Side-chain chemistry of a nanobody against dihydropteroate synthase

This site on bacterial dihydropteroate synthase, an enzyme of folate synthesis, poses a mixed chemical problem: a binder must accommodate charged helix residues, polar loops and hydrophobic strand residues side by side. All structures here are modeled, so read every binding effect as a prediction rather than a measurement.

Target: MKRPLIMGVVNVTPDSFSDGGRYVSVDAAIAHGLHLAADGADVLDIGGESTRPGASPVDSDTELNRVIPVIAGLRDAGVTISISIDTSKARVAEAALSAGANIVNDVTAGRADADMFSVVAAASCPYIMMHMLGEPRTMQDSPSYSNVVMEIRAYLSERISAARDAGISDIIIDPGIGFGKSVEHNLRLLAHVEEFAALGVPVLLGISRKRFLGAITGVEAPADRDAVTMMMHALLADKPVDIIRVHNVRMAHYVFALKSALHSAS

Starting nanobody: EVQLVESGGGLVQPGGSLTLSCAASGFTFSTALMAWYRQAPGKKRELVAGITISGGTNYMDSVKGRFTISRDNAKNSVYLQMNSLRAEDTAVYYCAALGRKRILYDYWGQGTLVTVSS

The two are predicted to dock like this:
Amino acid sequence: MKRPLIMGVVNVTPDSFSDGGRYVSVDAAIAHGLHLAADGADVLDIGGESTRPGASPVDSDTELNRVIPVIAGLRDAGVTISISIDTSKARVAEAALSAGANIVNDVTAGRADADMFSVVAAASCPYIMMHMLGEPRTMQDSPSYSNVVMEIRAYLSERISAARDAGISDIIIDPGIGFGKSVEHNLRLLAHVEEFAALGVPVLLGISRKRFLGAITGVEAPADRDAVTMMMHALLADKPVDIIRVHNVRMAHYVFALKSALHSAS
Amino acid sequence: EVQLVESGGGLVQPGGSLTLSCAASGFTFSTALMAWYRQAPGKKRELVAGITISGGTNYMDSVKGRFTISRDNAKNSVYLQMNSLRAEDTAVYYCAALGRKRILYDYWGQGTLVTVSS
């Protein structure tokens, strides 16, 4: 009856000031995180910089001002599940860990900031490393691979070794669905998740609301893609996935409740 | 070696009170999230109350207003004050810790039995 851990997404959007000096987007993000925790998330993933195709970079001070109050506010409100900081910046990761995060989720696998490995090693926390071809602004312009599964496996294998050499022991990998990949590339990766599990560390999949689901199903708005997200997770339910990153935590629980009930009937 | 040792369980009448204690050793207590779980016979283990490093607390709905979780970092201890006890509170109570190294609660005590019976 083992299910993957459910990581709930909290994206901290650009803000306008509210009366009393508190940002409306910070309060909304805290409320959303509380909602995801109440729906049964195992982890909340807090991010203040978009990594979607076409996204512009955000500087460290702006990112800090977005995410640190949310993390601290969640802990002050009594959230006792894990909190992951989604950042590629060592300074943001270090501040987030001090504010109450206990996982670092780095879509650049340490390539964006030379100090990231040392921050994570010093904290002795779990570290999520993702494959991304190029950078968010241009990564979808013409992604090309000779063998996408083997190339990403080789990349992640090398990043695991580099992280271990830096003293990081609790490593999680993410093949980076939708990060510099065509629809066919994404589908091939999902069909071969076992190749990433064979690297001997937990595997995270983030497919929620992504473009390739819209391209296949015709669901144009990302906000409308929760049903097709969960249909894909149901089709992948027997694959060796340890963590799923989702926007709709409640629906993710339905997938695995149904799977568990069917198994019990056997 | 990580150890979580619960104490304070026992037999109590409905409406009574108990204080559970959990003494922790073998890890950095002040940076750990702490929780009390319980498991009644034939049921799954369920979260009762949690406390964060900043002192934020959470409670399952059925114990809100009756139970209070607290921590004393100087004594490496976490407590559960249980008031207005009911028969459905009968369970083995477990202290649990989520250290910085892990994603889920991975340090557990042996449990202490609480029986609420007239």

Numbering is sequential along each chain. The nanobody meets the target through Leu33 in CDR1, Thr52, Ser54 and Asn58 in CDR2, and Arg100 and Arg102 through Tyr105 in CDR3. Every replacement is in the binder, and the starting design is the first running best.

1. True or false: with asparagine 58 to histidine, the binder is predicted to bind less well than the running best. True, by a wide margin. Asn58 hydrogen-bonds to target Thr80 and the backbone of target Gly78. The variant cannot be placed reliably on the target, perhaps because a bulkier ring cannot reproduce the amide's bonding geometry.

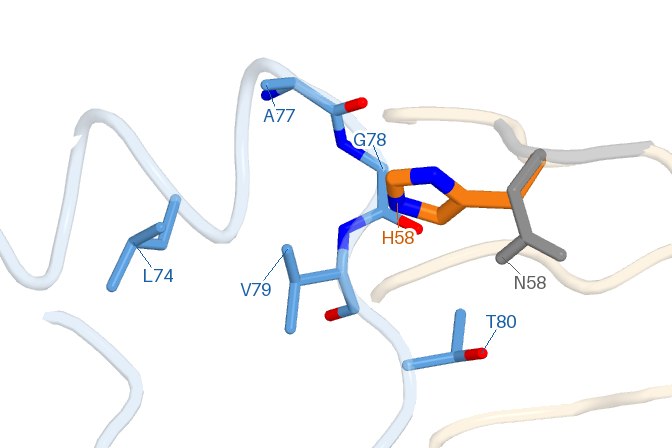
Asparagine 58 to histidine, overlaid on the earlier pose, with the old side chain gray, the new one orange and target residues, including Gly78 and Thr80, blue. Throughout, dashed lines are the polar contacts of just the one model drawn; only those that persist from model to model count as bonds in the text.

2. Rank lysine 101 to glutamine plus arginine 102 to tyrosine against the running best: which is predicted to bind more strongly? The running best, by far. Lys101 only grazes target Ser124, Pro126 and Asp170, while Arg102 bonds through its backbone to target Asn102. These contacts do not explain the loss, and the variant's position is uncertain.

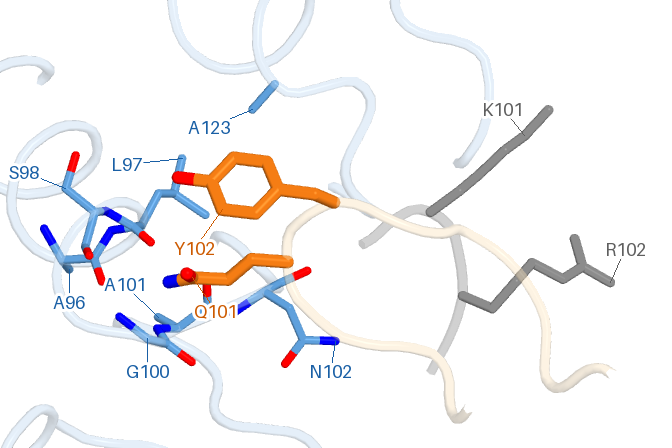
Lysine 101 to glutamine and arginine 102 to tyrosine, overlaid on the earlier pose near target Asn102 and Ala123.

3. Is arginine 100 to glycine expected to enhance or reduce affinity? It is expected to reduce it sharply. Arg100 rests against target Ala123, whereas the variant finds no dependable binding arrangement. Glycine removes the side chain and adds backbone freedom, either of which could unsettle CDR3.

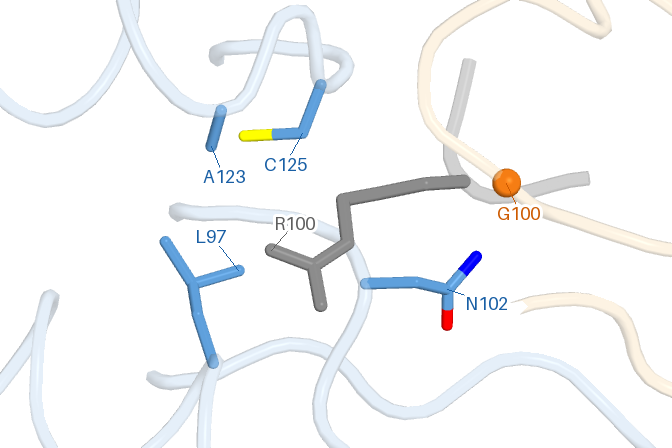
Arginine 100 to glycine, overlaid on the earlier pose near target Ala123 and Cys125.

4. True or false: with glycine 56 to histidine and lysine 101 to tryptophan, predicted binding falls below the running best. True, it is weaker. Gly56 skims target Arg75, Asp76 and Gly78, and Lys101 is also peripheral. The rings may crowd these margins, but the variant's placement is unclear and their effects cannot be separated.

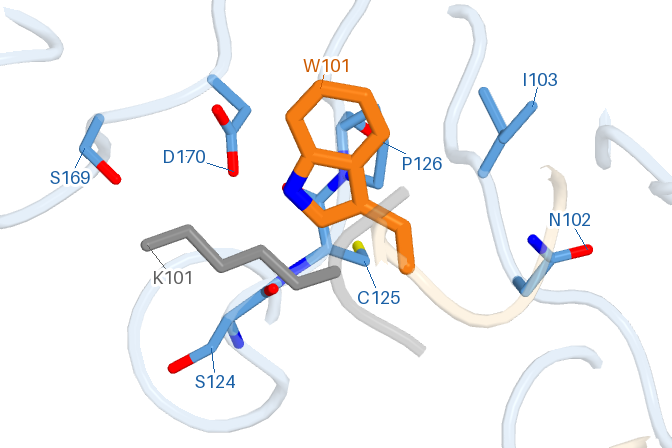
Lysine 101 to tryptophan, overlaid on the earlier pose near target Ser124, Pro126 and Asp170.

5. Rank threonine 52 to glutamine plus asparagine 58 to histidine against the running best: which is modeled to bind more strongly? The running best, by a large margin. Thr52 hydrogen-bonds to the backbone of target Arg75 and nestles against Arg75, Gly78 and Thr80. No trustworthy complex emerges for the variant. His58 was already costly alone, so this says little about Gln52.

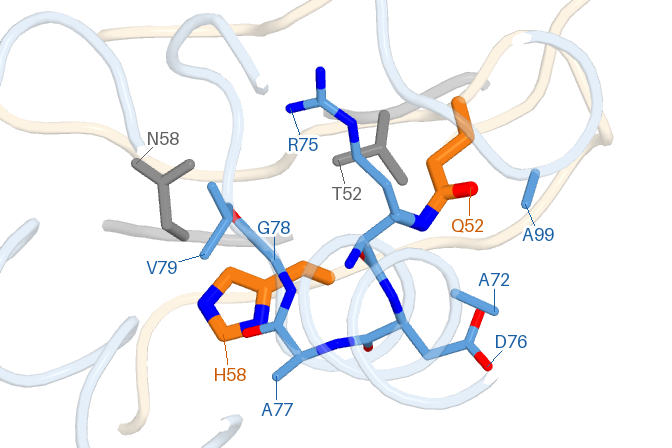
Threonine 52 to glutamine and asparagine 58 to histidine, with target Arg75, Asp76 and Gly78.

6. Is threonine 52 to isoleucine with leucine 98 to serine expected to enhance or reduce affinity? A large reduction is expected. Isoleucine lacks threonine's hydroxyl, the likely partner of the target Arg75 backbone. Serine removes a hydrophobic side chain that brushes target Thr80, Ile81 and Ser82. Either could matter, though the new contacts cannot be established.

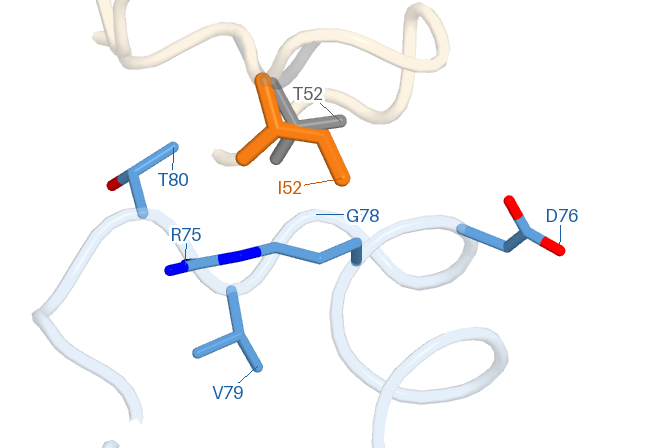
Threonine 52 to isoleucine, overlaid on the earlier pose near target Arg75, Gly78 and Thr80.

7. True or false: with isoleucine 103 to tyrosine and leucine 104 to alanine, the binder is predicted to bind less well than the running best. True, much less well. Binder Ile103 lies against target Leu5, Ile103 and Pro126, with a backbone hydrogen bond to Ser82, while binder Leu104 covers target Leu5 and Asp42. The variant has no convincing fit; tyrosine may overfill this largely hydrophobic patch, or alanine may leave it exposed.

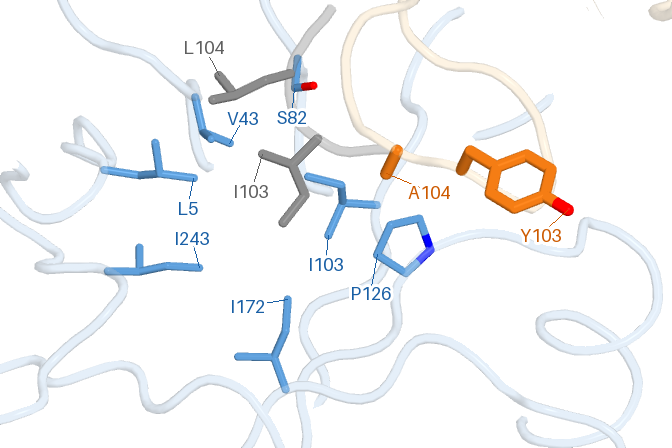
Isoleucine 103 to tyrosine and leucine 104 to alanine, overlaid on the earlier pose near target Leu5, Ile103 and Pro126.

8. Rank glycine 56 to threonine plus asparagine 58 to glycine against the running best: which has the stronger predicted binding? The running best, by far. Gly58 has no amide to offer target Gly78 and Thr80, and Thr56 adds bulk near the target helix. The variant's orientation is unresolved, but the result is consistent with a need for Asn58.

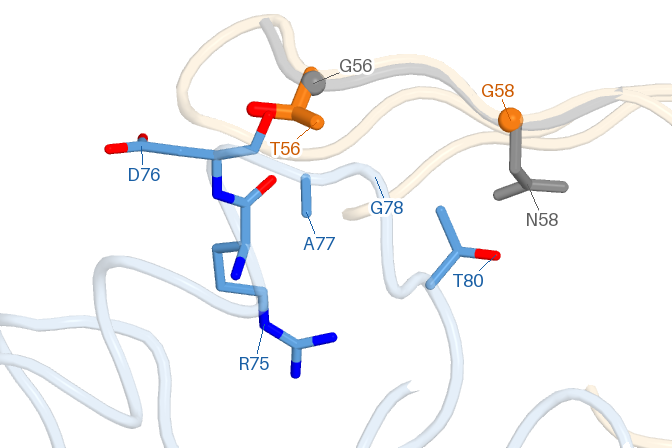
Glycine 56 to threonine and asparagine 58 to glycine, overlaid on the earlier pose near target Asp76, Gly78 and Thr80.

9. Is lysine 101 to asparagine expected to enhance or reduce affinity? It is expected to enhance it greatly, and this variant becomes the running best. Asn101 still only grazes target Ser124, Pro126 and Asp170, now with Cys125 too. Elsewhere, binder Leu98 settles against target Ile81, and binder Tyr105 against target Thr80. The shorter, neutral side chain may therefore help indirectly, letting CDR3 seat more closely.

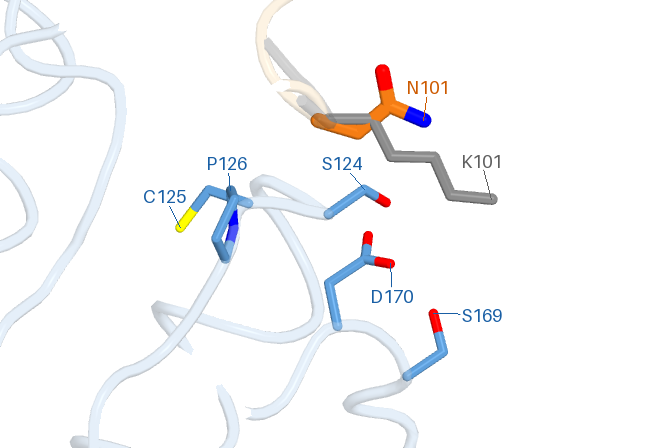
Lysine 101 to asparagine, with target Ser124, Cys125, Pro126 and Asp170.

10. True or false: with arginine 102 to lysine and leucine 104 to valine, predicted binding falls below the running best. False; it improves, and both replacements carry forward. Lys102 retains the positive charge and the backbone bond to target Asn102. Val104 stays on target Leu5 but leaves Asp42. Withdrawing a hydrocarbon from that carboxylate might help, although neither replacement is tested alone.

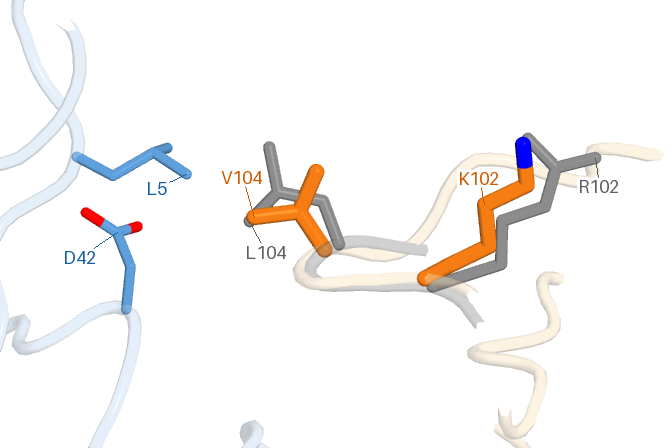
Arginine 102 to lysine and leucine 104 to valine, with target Leu5 and Asp42.

11. Rank isoleucine 103 to leucine against the running best: which is predicted to bind more strongly? The running best is. Leu103 keeps the contacts with target Leu5, Ile103, Pro126 and Ser82, and even reaches Ile172, so lost contacts do not explain the decline. Isoleucine's beta branching, next to the backbone, may better support an extended conformation here.

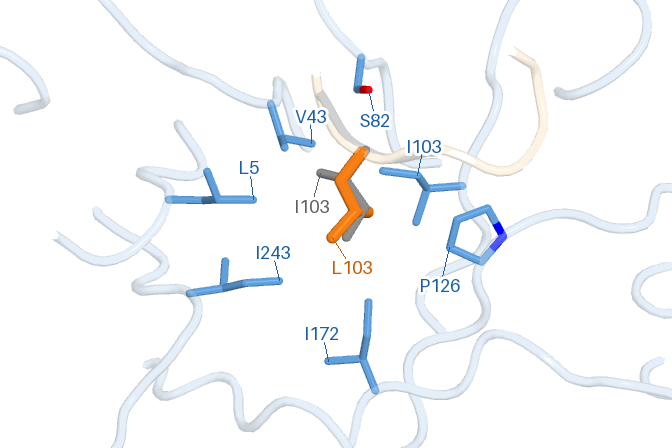
Isoleucine 103 to leucine, with target Leu5, Ile103, Pro126 and Ile172.

12. Is glycine 99 to alanine with isoleucine 103 to valine expected to enhance or reduce affinity? Enhancement is expected, and both join the running best. Val103 preserves beta branching and all of isoleucine's target partners. Gly99 lightly touches target Asn102, whereas Ala99 makes no consistent contact. Alanine may stiffen the loop, or valine may fit more neatly; the contacts cannot decide.

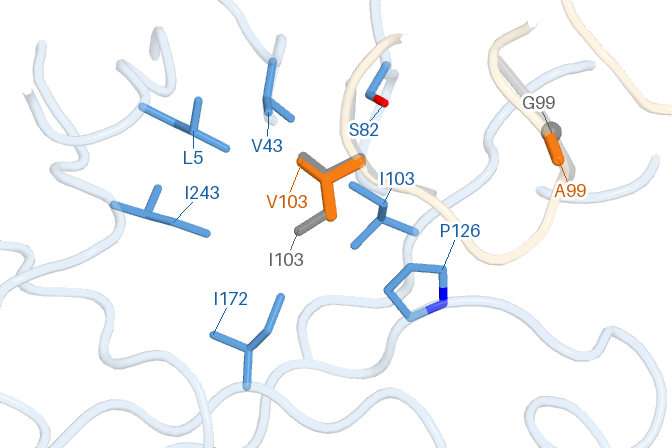
Glycine 99 to alanine and isoleucine 103 to valine, with target Leu5, Ser82 and Pro126.

13. True or false: with valine 103 to isoleucine and tyrosine 105 to proline, the binder is predicted to bind less well than the running best. True, far less well. Position 103 keeps its partners, but Pro105 loses tyrosine's packing against target Thr80 and its hydrogen bond to that residue's backbone. Binder Leu33 also parts from target Arg75, and binder Thr52 from Thr80, while binder Asn58 trades its bond to target Gly78 for packing. Proline, which lacks a backbone NH, is the likelier cause, though it is not isolated.

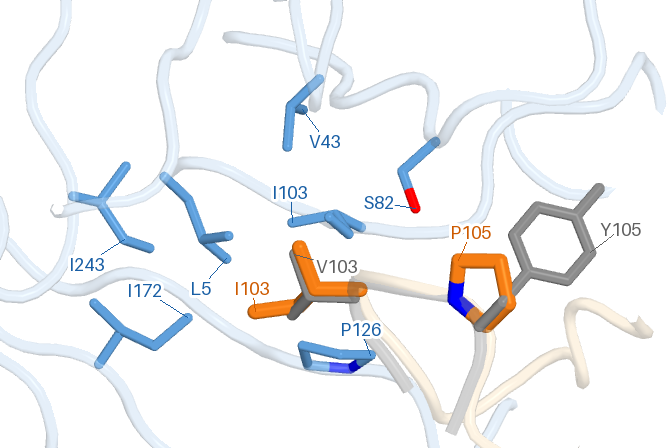
Valine 103 to isoleucine and tyrosine 105 to proline, with target Leu5, Ser82 and Pro126.

14. Rank serine 54 to tyrosine plus asparagine 101 to serine against the running best: which is modeled to bind more strongly? The running best, by a wide margin. Ser54 hydrogen-bonds to target Asp76; the longer Tyr54 instead bonds to the backbone of target Ser98 and leans on Ala99. Ser101 no longer brushes target Cys125, and binder Thr52 loses its packing against target Thr80. Tyrosine may displace CDR2, but Ser101 could also contribute.

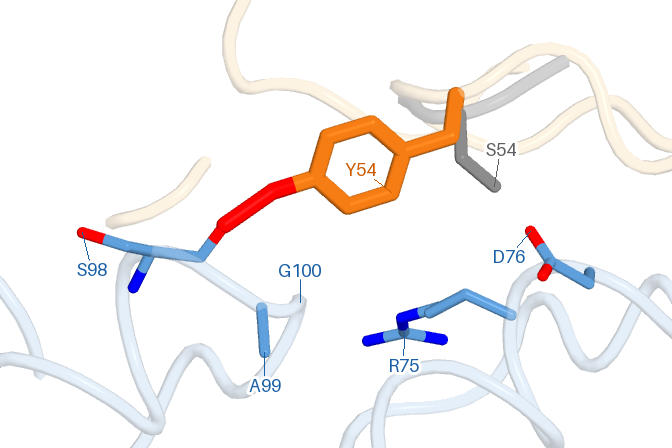
Serine 54 to tyrosine, with target Asp76, Ser98 and Ala99.

15. Is leucine 98 to glutamine expected to enhance or reduce affinity? A steep reduction is expected. Leucine's packing against target Ile81 gives way to a hydrogen bond with target Ser82, and binder Ser54 gains one to the target Arg75 backbone. These bonds probably cannot repay the lost hydrophobic contact and the cost of stripping water from an amide.

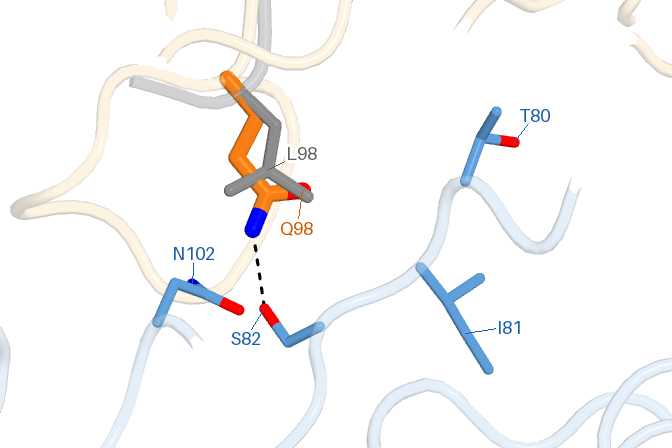
Leucine 98 to glutamine, with target Thr80, Ile81 and Ser82.

16. True or false: with leucine 98 to phenylalanine and valine 103 to isoleucine, predicted binding falls below the running best. True, far below. Leu98 sits against target Ile81 and Val103 against the patch around target Leu5, but their replacements cannot be positioned reliably. Because earlier designs accommodate isoleucine at 103, crowding by the phenyl ring seems the more plausible cause.

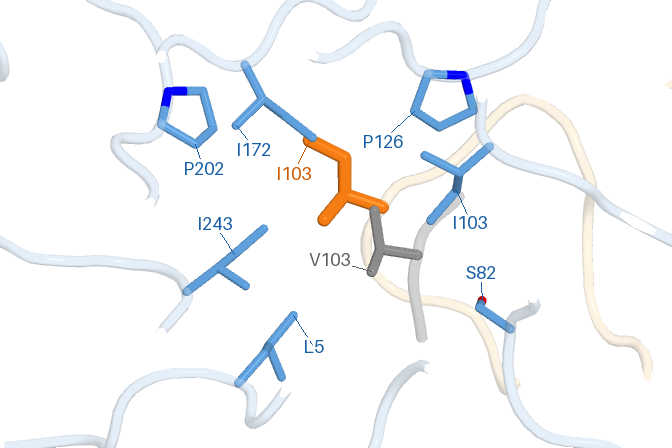
Valine 103 to isoleucine, with target Leu5, Ile103 and Pro126.

The best design overall is variant 12, which is predicted to bind far better than the start and has a confidently modeled interface. It carries Ala99, Asn101, Lys102, Val103 and Val104, all in CDR3.

Final nanobody: EVQLVESGGGLVQPGGSLTLSCAASGFTFSTALMAWYRQAPGKKRELVAGITISGGTNYMDSVKGRFTISRDNAKNSVYLQMNSLRAEDTAVYYCAALARNKVVYDYWGQGTLVTVSS

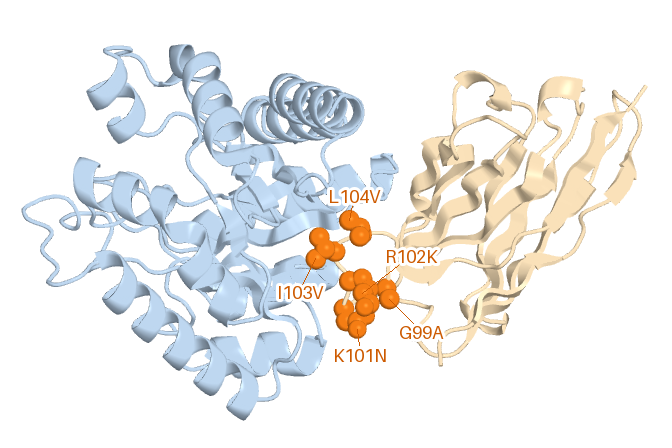
The whole final complex, with the target pale blue, the binder pale orange and side chains that differ from the start as orange spheres.

Against the target's helix end and adjoining loop, the predictions favor compact polar side chains: binder Thr52 at the Arg75 backbone, Ser54 at Asp76, and Asn58 at Gly78 and Thr80. Binder Leu33 and Tyr105 complete the contacts around Thr80. Against the strand region they favor modest aliphatic groups, with binder Leu98 on target Ile81, Val103 on target Leu5, Ile103 and Pro126, and Val104 on target Leu5.

Within CDR3 they also favor keeping Arg100's long side chain against target Ala123 and Cys125, asparagine over lysine at 101, and the backbone bonds from binder positions 102 and 103 to target Asn102 and Ser82. They disfavor histidine at 58, glutamine at 98, glycine at 100 and leucine at 103. Paired replacements also caution, less conclusively, against proline at 105 and new aromatic bulk in CDR2 or CDR3.